Client: What surface does my nanobody cover on its target, a plasmid stabilization protein from Pseudomonadota?

Target sequence: MPSYRIEIAKQAQKQLRRLPVRVQENIAEKIAILGINPVNPGLDIKRLVNNPLGEFRLRVGNYRVIFNRDDTIRIIQIILIGHRKLIYK

Starting nanobody: EVQLLESGGGEVQPGGSLRLSCAASGFTFSDYGMHWYRQAPGKQREWVSTIFDNGSTRYAESVKGRFTISRDNAKNTLYLQMSSLRAEDTAVYYCARLGEYDGDPDVWGQGTLVTVKP

Predicted complex (target, then binder):
């Protein structure tokens, strides 16, 4: 069963802690699902092109989770977490 | 206060190599991601590469396979190893700190000039 280990960057941890508790819980739930199956069709994922911040964006309500994925060593790196107004570009 | 200072620029022939350094001070370097950007004459500043606080890296398509970003947290130093240099790589190269809130650069260095001449 191929699952991915989740690593959360220090900046992303700080960003997450600033959010309302219910939003933190929703994002953590989606990140957990991402680690179990990063191609789960219930996840709203887009690939980012030529973006300094990361390869993929996961949408969780009005929030965006920027992440990279290494399929060789099965790691997902959470880079940034923020409101769509600050992250959406 | 918070300062970034690039060095290592110079003139190089096509196909050559150069290593840029960026000395950081005034903040906890290991807590932040870092960028390299560049600006060719008459053009807008463009993103080159990023290294995150966990060590993972990203590259613009135009430099993939030729440039390597790295960091030495013990020396508070960011690096860019450039190889297979081309005329279009001629630019002022800037290091920048990845912004705390949205990842946009929030501190910039003064830049170091790289010139690729035949």
């Amino acid at each position: 069963m191929p699952s991915y280990r989740i690593e959360i960057a220090k900046q992303a941890q700080k960003q997450l802690r600033r959010l309302p508790v219910r939003v933190q819980e929703n994002i953590a739930e989606k990140i957990a699902i991402l680690g179990i199956n990063p191609v789960n069709p219930g996840l709203d994922i887009k690939r980012l092109v030529n973006n300094p911040l990361g390869e993929f964006r996961l949408r969780v309500g009005n929030y965006r989770v920027i992440f990279n994925r290494d399929d060789t060593i099965r790691i997902i790196q959470i880079i940034l977490i923020g409101h769509r107004k600050l992250i959406y570009k | 206060e918070v300062q970034l200072l690039e060095s290592g620029g110079g003139e190089v022939q096509p196909g050559g190599s150069l290593r840029l350094s960026c000395a950081a001070s005034g903040f906890t370097f290991s807590d932040y991601g870092m960028h390299w950007y560049r600006q060719a004459p008459g053009k807008q500043r463009e993103w080159v590469s990023t290294i995150f606080d966990n060590g993972s890296t990203r590259y613009a398509e135009s430099v993939k396979g030729r440039f390597t970003i790295s960091r030495d947290n013990a020396k508070n130093t960011l690096y860019l190893q450039m190889s297979s240099l081309r005329a279009e790589d001629t630019a002022v190269y800037y290091c920048a700190r990845l912004g705390e809130y949205d990842g946009d650069p929030d501190v910039w260095g003064q830049g170091t000039l790289v010139t690729v001449k035949p």

Consultant: It spans a polar, positively charged helix near the target's N-terminus, a loop running from Asn50 to Gly54, and neighbouring strands bearing hydrophobic side chains. All structures and outcomes here are computed, with nothing measured in a lab. Numbering is sequential along each chain and follows no antibody scheme.

Client: In the binder, does changing Tyr32 to His and Phe52 to Trp sacrifice binding strength?

Consultant: Yes, predicted strength falls, so the starting design remains the current lead. Binder Tyr32 only grazes target Gln11, while Phe52 rests against the target's Leu53 and Ile79. Tryptophan may be too bulky there, but this design has no reliable modelled placement, and either substitution could be responsible.

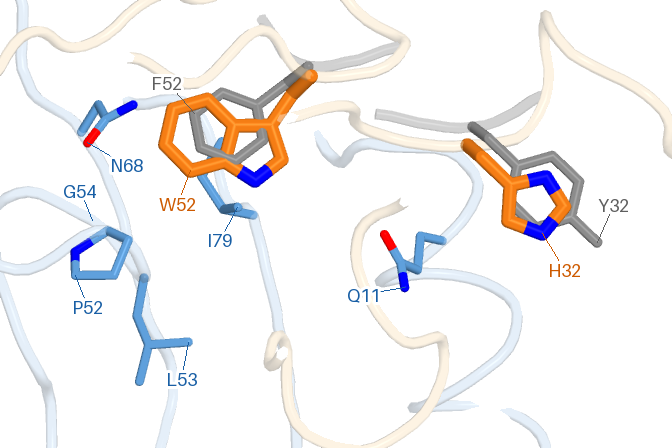
Tyr32 to His and Phe52 to Trp near target Gln11, Leu53 and Ile79, with old side chains gray, new ones orange and target residues blue. These views use one predicted model apiece and draw its polar contacts as dashes; a bond that most other predictions lack is treated as absent in the text.

Client: Does Leu98 to Ile reduce the binder's affinity for the target?

Consultant: No, it raises the predicted affinity, and this design becomes the current lead. In CDR3, leucine merely brushes target Gln11, Leu53 and Leu80. Isoleucine settles against Gln11 and Leu53, and its backbone hydrogen-bonds to Gln11. Branching closer to the backbone may seat this part of the loop better.

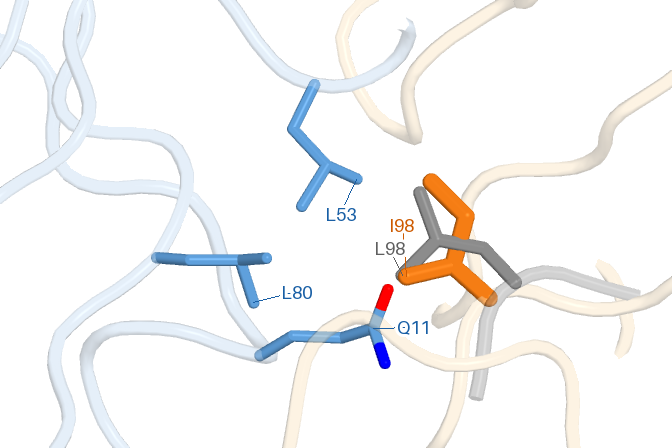
Leu98 to Ile beside target Gln11, Leu53 and Leu80.

Client: For binding, is Asp53 to Asn with Asp102 to Pro an improvement or a regression over the current lead?

Consultant: A large predicted regression. Binder Asp53 lies against target Ala9 and Lys10, hydrogen-bonding to the lysine's backbone. Binder Asp102 meets target Leu86 and forms a salt bridge with Lys89. The variant cannot be placed with confidence, though removing negative charges beside lysines is a plausible cost.

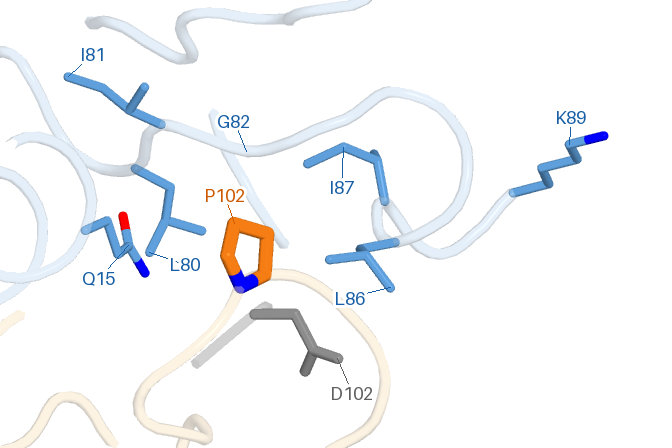
Asp102 to Pro near target Leu86 and Lys89.

Client: Do Gly33 to Asp and Asp53 to Arg sacrifice binding strength?

Consultant: Yes, a great deal of predicted strength is lost. Binder Gly33 hydrogen-bonds through its backbone to target Gln11, where a side chain might crowd the fit, and arginine would bring positive charge toward target Lys10. Both explanations are tentative, since no dependable bound arrangement emerges.

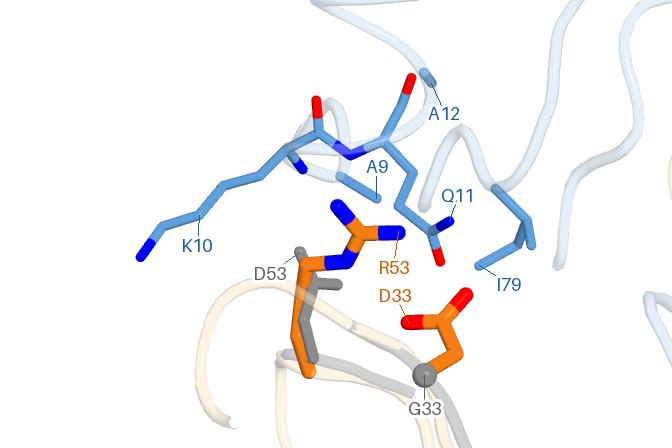
Gly33 to Asp and Asp53 to Arg, laid onto the earlier design's pose, near target Ala9, Lys10 and Gln11.

Client: Does Phe52 to Leu reduce affinity?

Consultant: Yes, it reduces the computed affinity. Phenylalanine spans target Leu53 and Ile79, whereas leucine reaches only Ile79. As this substitution comes alone, it suggests that being hydrophobic is not enough here: the ring's breadth probably matters too.

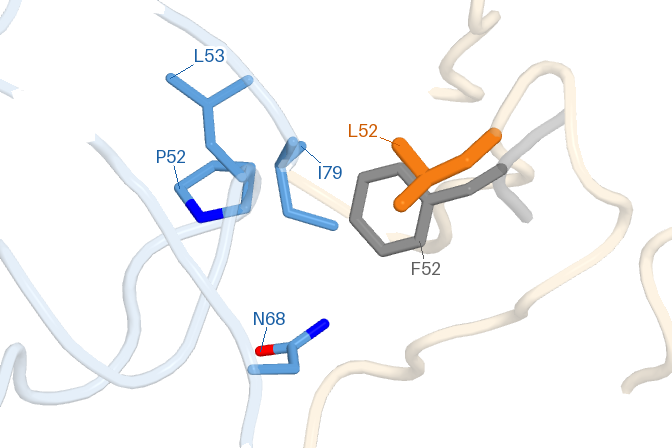
Phe52 to Leu beside target Leu53 and Ile79.

Client: Is Tyr32 to Asp with Arg58 to Asn an improvement or a regression?

Consultant: A large regression in predicted binding. Binder Tyr32 only skims target Gln11 and Lys14, but Arg58 hydrogen-bonds to the backbone of target Asn51 and leans on Gly54. Asparagine may be too short to reach that loop. The variant's placement is uncertain, and the substitutions' effects cannot be separated.

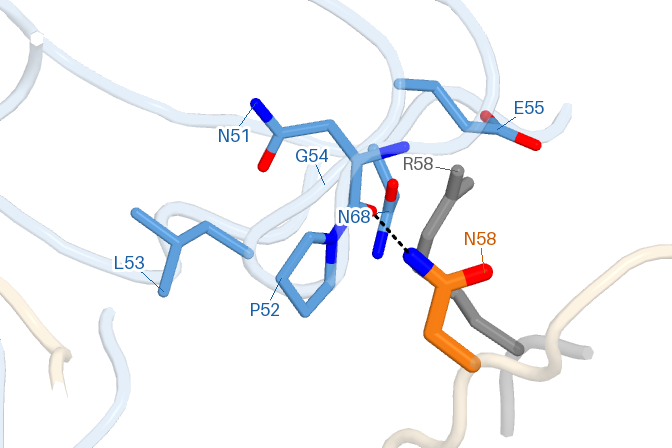
Arg58 to Asn near target Asn51 and Gly54.

Client: Do Glu100 to Asp and Asp104 to Thr sacrifice binding strength?

Consultant: No, predicted strength improves, and both join Ile98 in the current lead. Glu100 hardly engages target Gln11, Gln15 or Arg18. Asp100 hydrogen-bonds to Gln11, bonds through its backbone to Gln15 and forms a salt bridge with Arg18, so the shorter acid seems to suit this helix. Thr104 gives up a salt bridge with target Lys89.

Elsewhere, binder Tyr101 shifts from target Arg18 to His83, binder Tyr32 gains a hydrogen bond to target Lys14, and binder Gly99 loses its bond to target Gln11. Neither substitution can take sole credit.

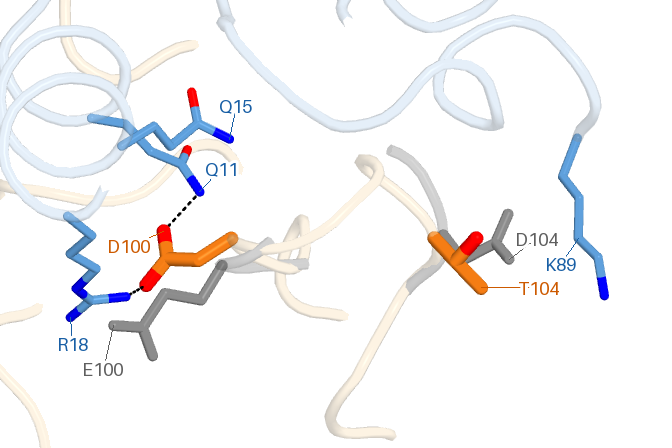
Glu100 to Asp and Asp104 to Thr near target Gln11, Gln15, Arg18 and Lys89, with the old binder laid onto the new pose.

Client: Do Tyr101 to Ser and Gly103 to Lys reduce affinity?

Consultant: Yes, modelled affinity drops. Tyr101 lies against target His83, and their backbones hydrogen-bond; serine keeps neither interaction and just brushes target Leu86. Gly103 grazes target Leu53 and Leu86, hydrophobic neighbours that may offer a charge little, and lysine finds no steady partner. Binder Asp100 also loses its backbone bond to target Gln15.

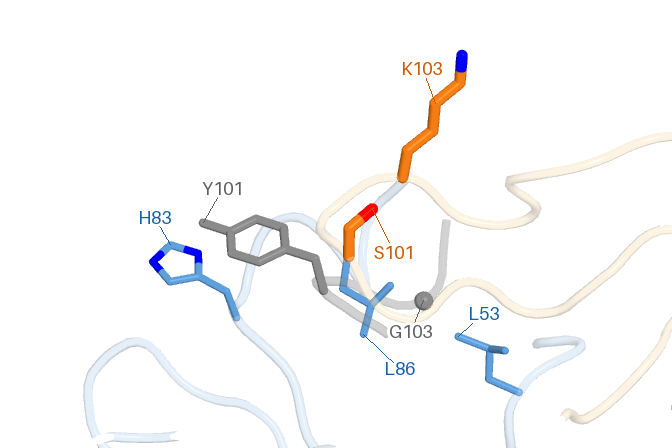
Tyr101 to Ser and Gly103 to Lys near target Leu53, His83 and Leu86.

Client: Is Asn54 to Ser with Tyr101 to Phe an improvement or a regression?

Consultant: A regression in expected binding. Binder Asn54 has only glancing contact with target Gln77 and Ile79, which serine loses. Phenylalanine keeps both the backbone bond and the packing with target His83. These small differences do not really explain the decline.

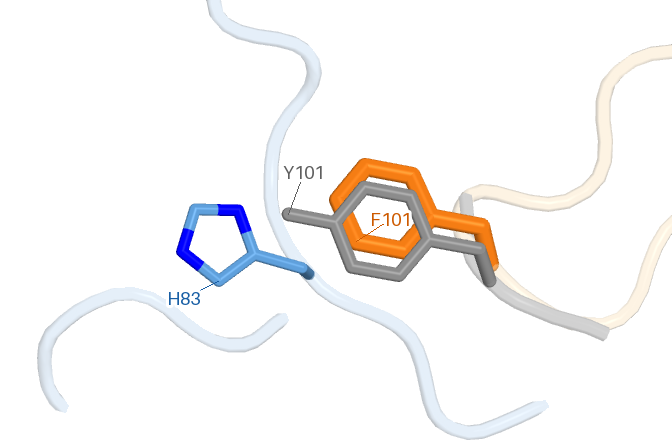
Tyr101 to Phe beside target His83.

Client: Do Arg58 to Asn and Asp100 to Glu sacrifice binding strength?

Consultant: Yes, predicted strength falls sharply. In the current lead, Arg58 holds the target loop at Asn51 and Gly54, while Asp100 holds the helix at Gln11, Gln15 and Arg18. The variant has no trustworthy pose, perhaps because both attachments loosen at once.

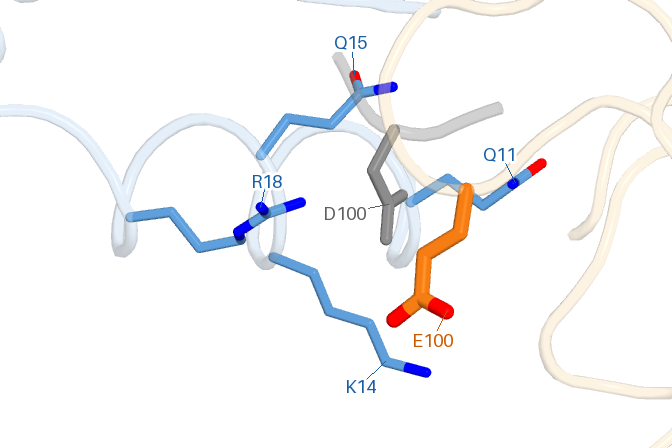
Asp100 to Glu near target Gln11, Gln15 and Arg18.

Client: Do Asp31 to Val and Asn54 to His reduce affinity?

Consultant: No, they leave predicted affinity about as it is, and neither is carried forward. Valine retains the aspartate's backbone bond to target Gln11 and adds contact with Lys10. Histidine turns a faint touch on target Gln77 into packing and a hydrogen bond. Added contacts evidently need not make a better design.

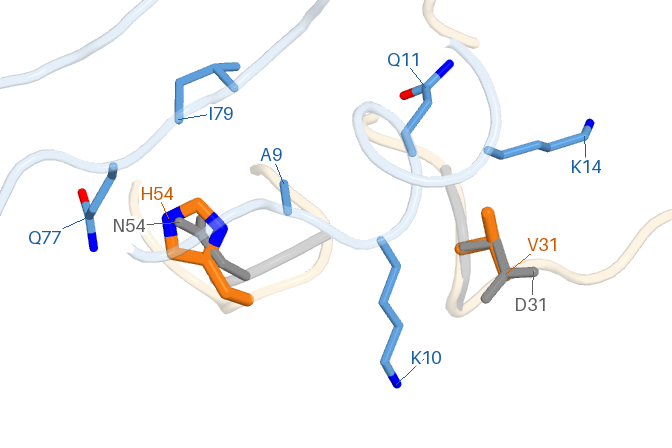
Asp31 to Val and Asn54 to His near target Lys10, Gln11 and Gln77.

Client: Is Tyr32 to Gln with Gly103 to Leu an improvement or a regression?

Consultant: A large improvement in predicted binding, and both enter the current lead. Glutamine preserves the tyrosine's contact with target Gln11 and hydrogen bond to Lys14. Where glycine scarcely meets the target, Leu103 nestles among its Leu53, Ile66, Leu80, Ile81 and Gly82.

Binder Asp100 also gains a hydrogen bond to target Gln15, and the backbone of Asp102 gains one to target Arg64, although Ile98 loses its packing with target Gln11. Burying leucine in a hydrophobic patch is the likeliest explanation, but no design isolates it.

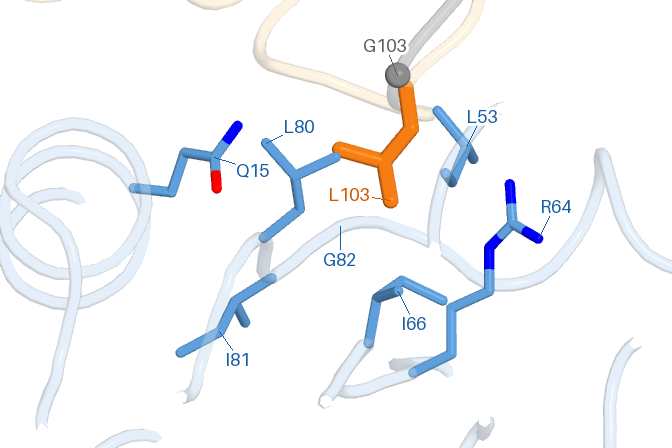
Gly103 to Leu among target Leu53, Ile66, Leu80, Ile81 and Gly82.

Client: Do Arg58 to Ser and Tyr101 to His sacrifice binding strength?

Consultant: Yes, computed strength is much lower. Arg58 hydrogen-bonds to the backbones of target Asn51 and Gly54, which serine seems too short to do. Histidine keeps the backbone bond to target His83 but loses the tyrosine's packing there. Binder contacts with target Arg64 and Ile66 also disappear, and new ones with Pro52, Leu80 and Leu86 apparently fail to compensate.

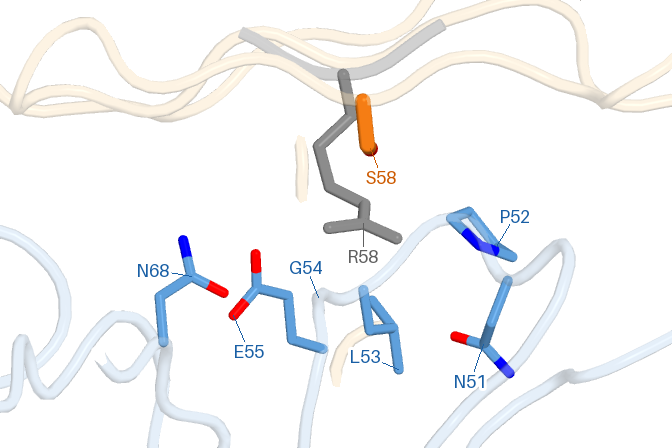
Arg58 to Ser beside target Asn51, Pro52 and Gly54.

Client: Do Gly33 to Thr and Asp102 to Leu reduce affinity?

Consultant: Yes, they greatly reduce predicted affinity. Threonine keeps the backbone bond to target Gln11 and adds a side-chain bond. Leucine loses the backbone bond to target Arg64 and only skims His83 and Arg84. Meanwhile binder Gln32 loses its bond to target Lys14, and Asp53 its packing with target Ala9 and Lys10, so threonine may be nudging its neighbours out of place.

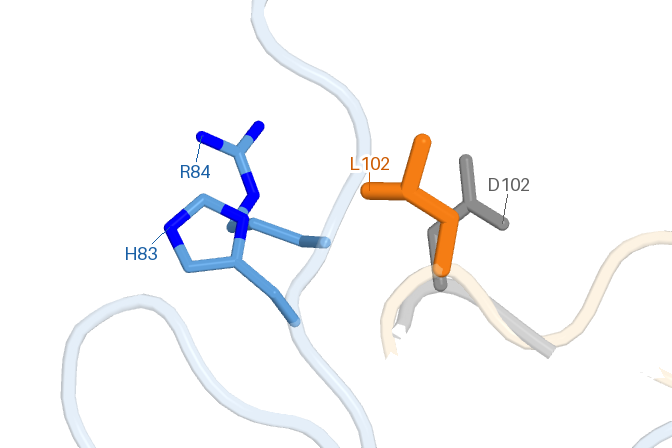
Asp102 to Leu near target His83 and Arg84.

Client: Is Phe52 to Tyr with Asn54 to Arg an improvement or a regression?

Consultant: A large regression in modelled binding. Tyrosine still covers target Leu53 and Ile79, and adds hydrogen bonds to the backbones of Leu53 and Gly54. Arginine, replacing a barely engaged asparagine, forms a salt bridge with target Glu7 and meets Ala9, which binder Asp53 lets go. The contacts look richer and leave the loss unexplained; stripping water from the new polar groups might cost more than they return.

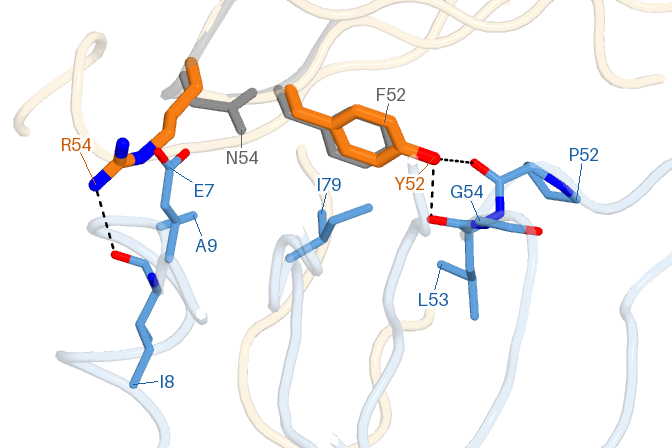
Phe52 to Tyr and Asn54 to Arg near target Glu7, Ala9, Leu53, Gly54 and Ile79.

Client: Do Asp100 to Leu and Tyr101 to Leu sacrifice binding strength?

Consultant: Yes, the predicted sacrifice is large. In the current lead, Asp100 hydrogen-bonds to target Gln11 and Gln15 and forms salt bridges with Lys14 and Arg18. A leucine side chain can do neither, and it sits loosely there. Leu101 keeps the backbone bond to target His83 without the ring's packing, and binder Asp102 loses its bond to target Arg64.

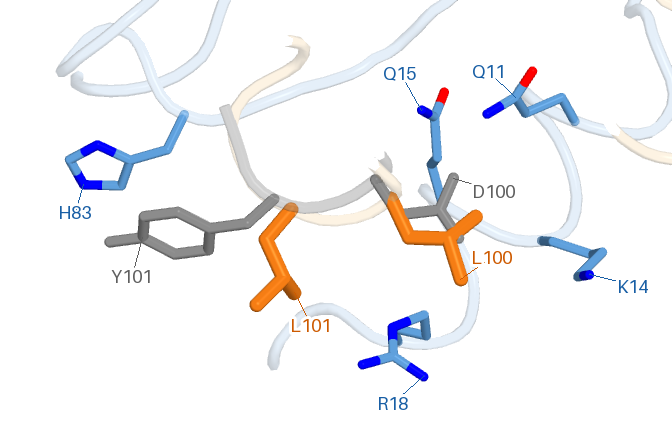
Asp100 to Leu and Tyr101 to Leu near target Gln11, Lys14, Gln15, Arg18 and His83.

Client: Do Asp100 to Asn and Leu103 to Thr reduce affinity?

Consultant: Yes, expected affinity falls steeply. Asparagine has aspartate's shape without its charge, and it keeps only the hydrogen bond to target Gln11. The smaller, more polar threonine still meets target Leu53 and Leu80 but loses Ile66, Ile81 and Gly82. Lost salt bridges and poorer hydrophobic burial could both contribute, as could thinner contact with target His83 and Arg64.

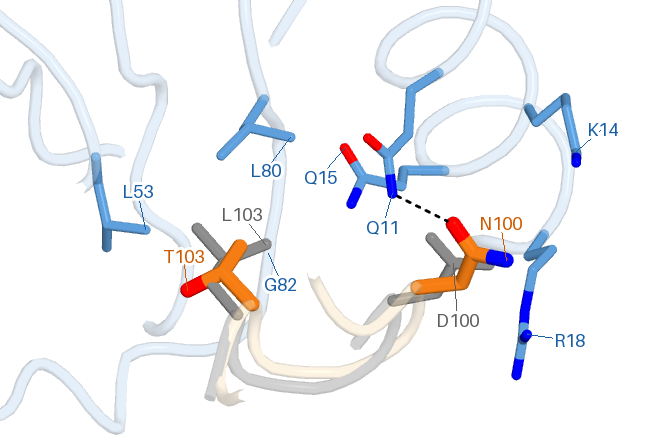
Asp100 to Asn and Leu103 to Thr near target Gln11, Lys14, Arg18, Leu53 and Leu80.

Client: Is Asp100 to Glu with Leu103 to Pro an improvement or a regression?

Consultant: A large regression in predicted binding. Glutamate retains the charge yet loses the salt bridges, only brushing target Gln11, Lys14 and Gln15, which suggests that length matters too. Proline keeps target Leu53 but trades the rest of leucine's patch for Leu86 and Ile87, perhaps by reshaping CDR3. Binder Gln32 also loses its bond to target Lys14, and Asp53 its packing with target Ala9 and Lys10.

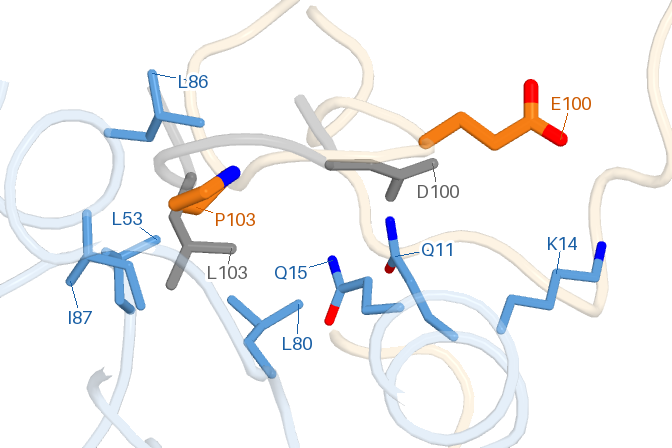
Asp100 to Glu and Leu103 to Pro near target Gln11, Lys14, Gln15, Leu53, Leu86 and Ile87.

Client: Which design comes out best overall?

Consultant: The one carrying Tyr32 to Gln, Leu98 to Ile, Glu100 to Asp, Gly103 to Leu and Asp104 to Thr. It is predicted to bind far better than the start, with a confidently modelled interface.

Final nanobody: EVQLLESGGGEVQPGGSLRLSCAASGFTFSDQGMHWYRQAPGKQREWVSTIFDNGSTRYAESVKGRFTISRDNAKNTLYLQMSSLRAEDTAVYYCARIGDYDLTPDVWGQGTLVTVKP

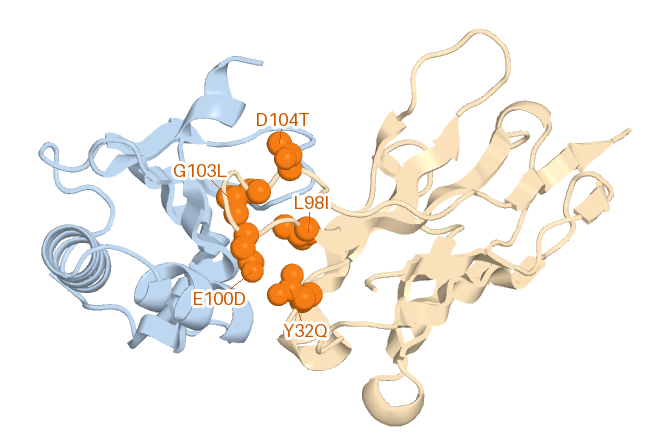
The whole final complex, with the target pale blue, the binder pale orange and side chains that differ from the start as orange spheres.

Client: So what does this target want from a binder?

Consultant: The predictions favor a CDR3 that serves both polar and hydrophobic surfaces. That means a short acid at binder position 100, facing target Gln11, Lys14, Gln15 and Arg18, and leucine at 103, filling the patch around target Leu53, Ile66 and Leu80. Isoleucine suits position 98, tyrosine at 101 lies against target His83, and Asp102 offers its backbone to target Arg64.

Elsewhere on the binder, they favor a hydrogen-bonding side chain at 32 for target Lys14, glycine at 33, phenylalanine at 52 across target Leu53 and Ile79, aspartate at 53 beside target Lys10, and a long arginine at 58 to reach the target loop's backbone.

They disfavor lengthening or neutralizing the binder's Asp100, putting a polar residue or proline at 103, shortening Arg58, and replacing Gly33, Phe52 or Tyr101. Most of these preferences are inferred from paired substitutions; only Leu98 to Ile and Phe52 to Leu are seen alone.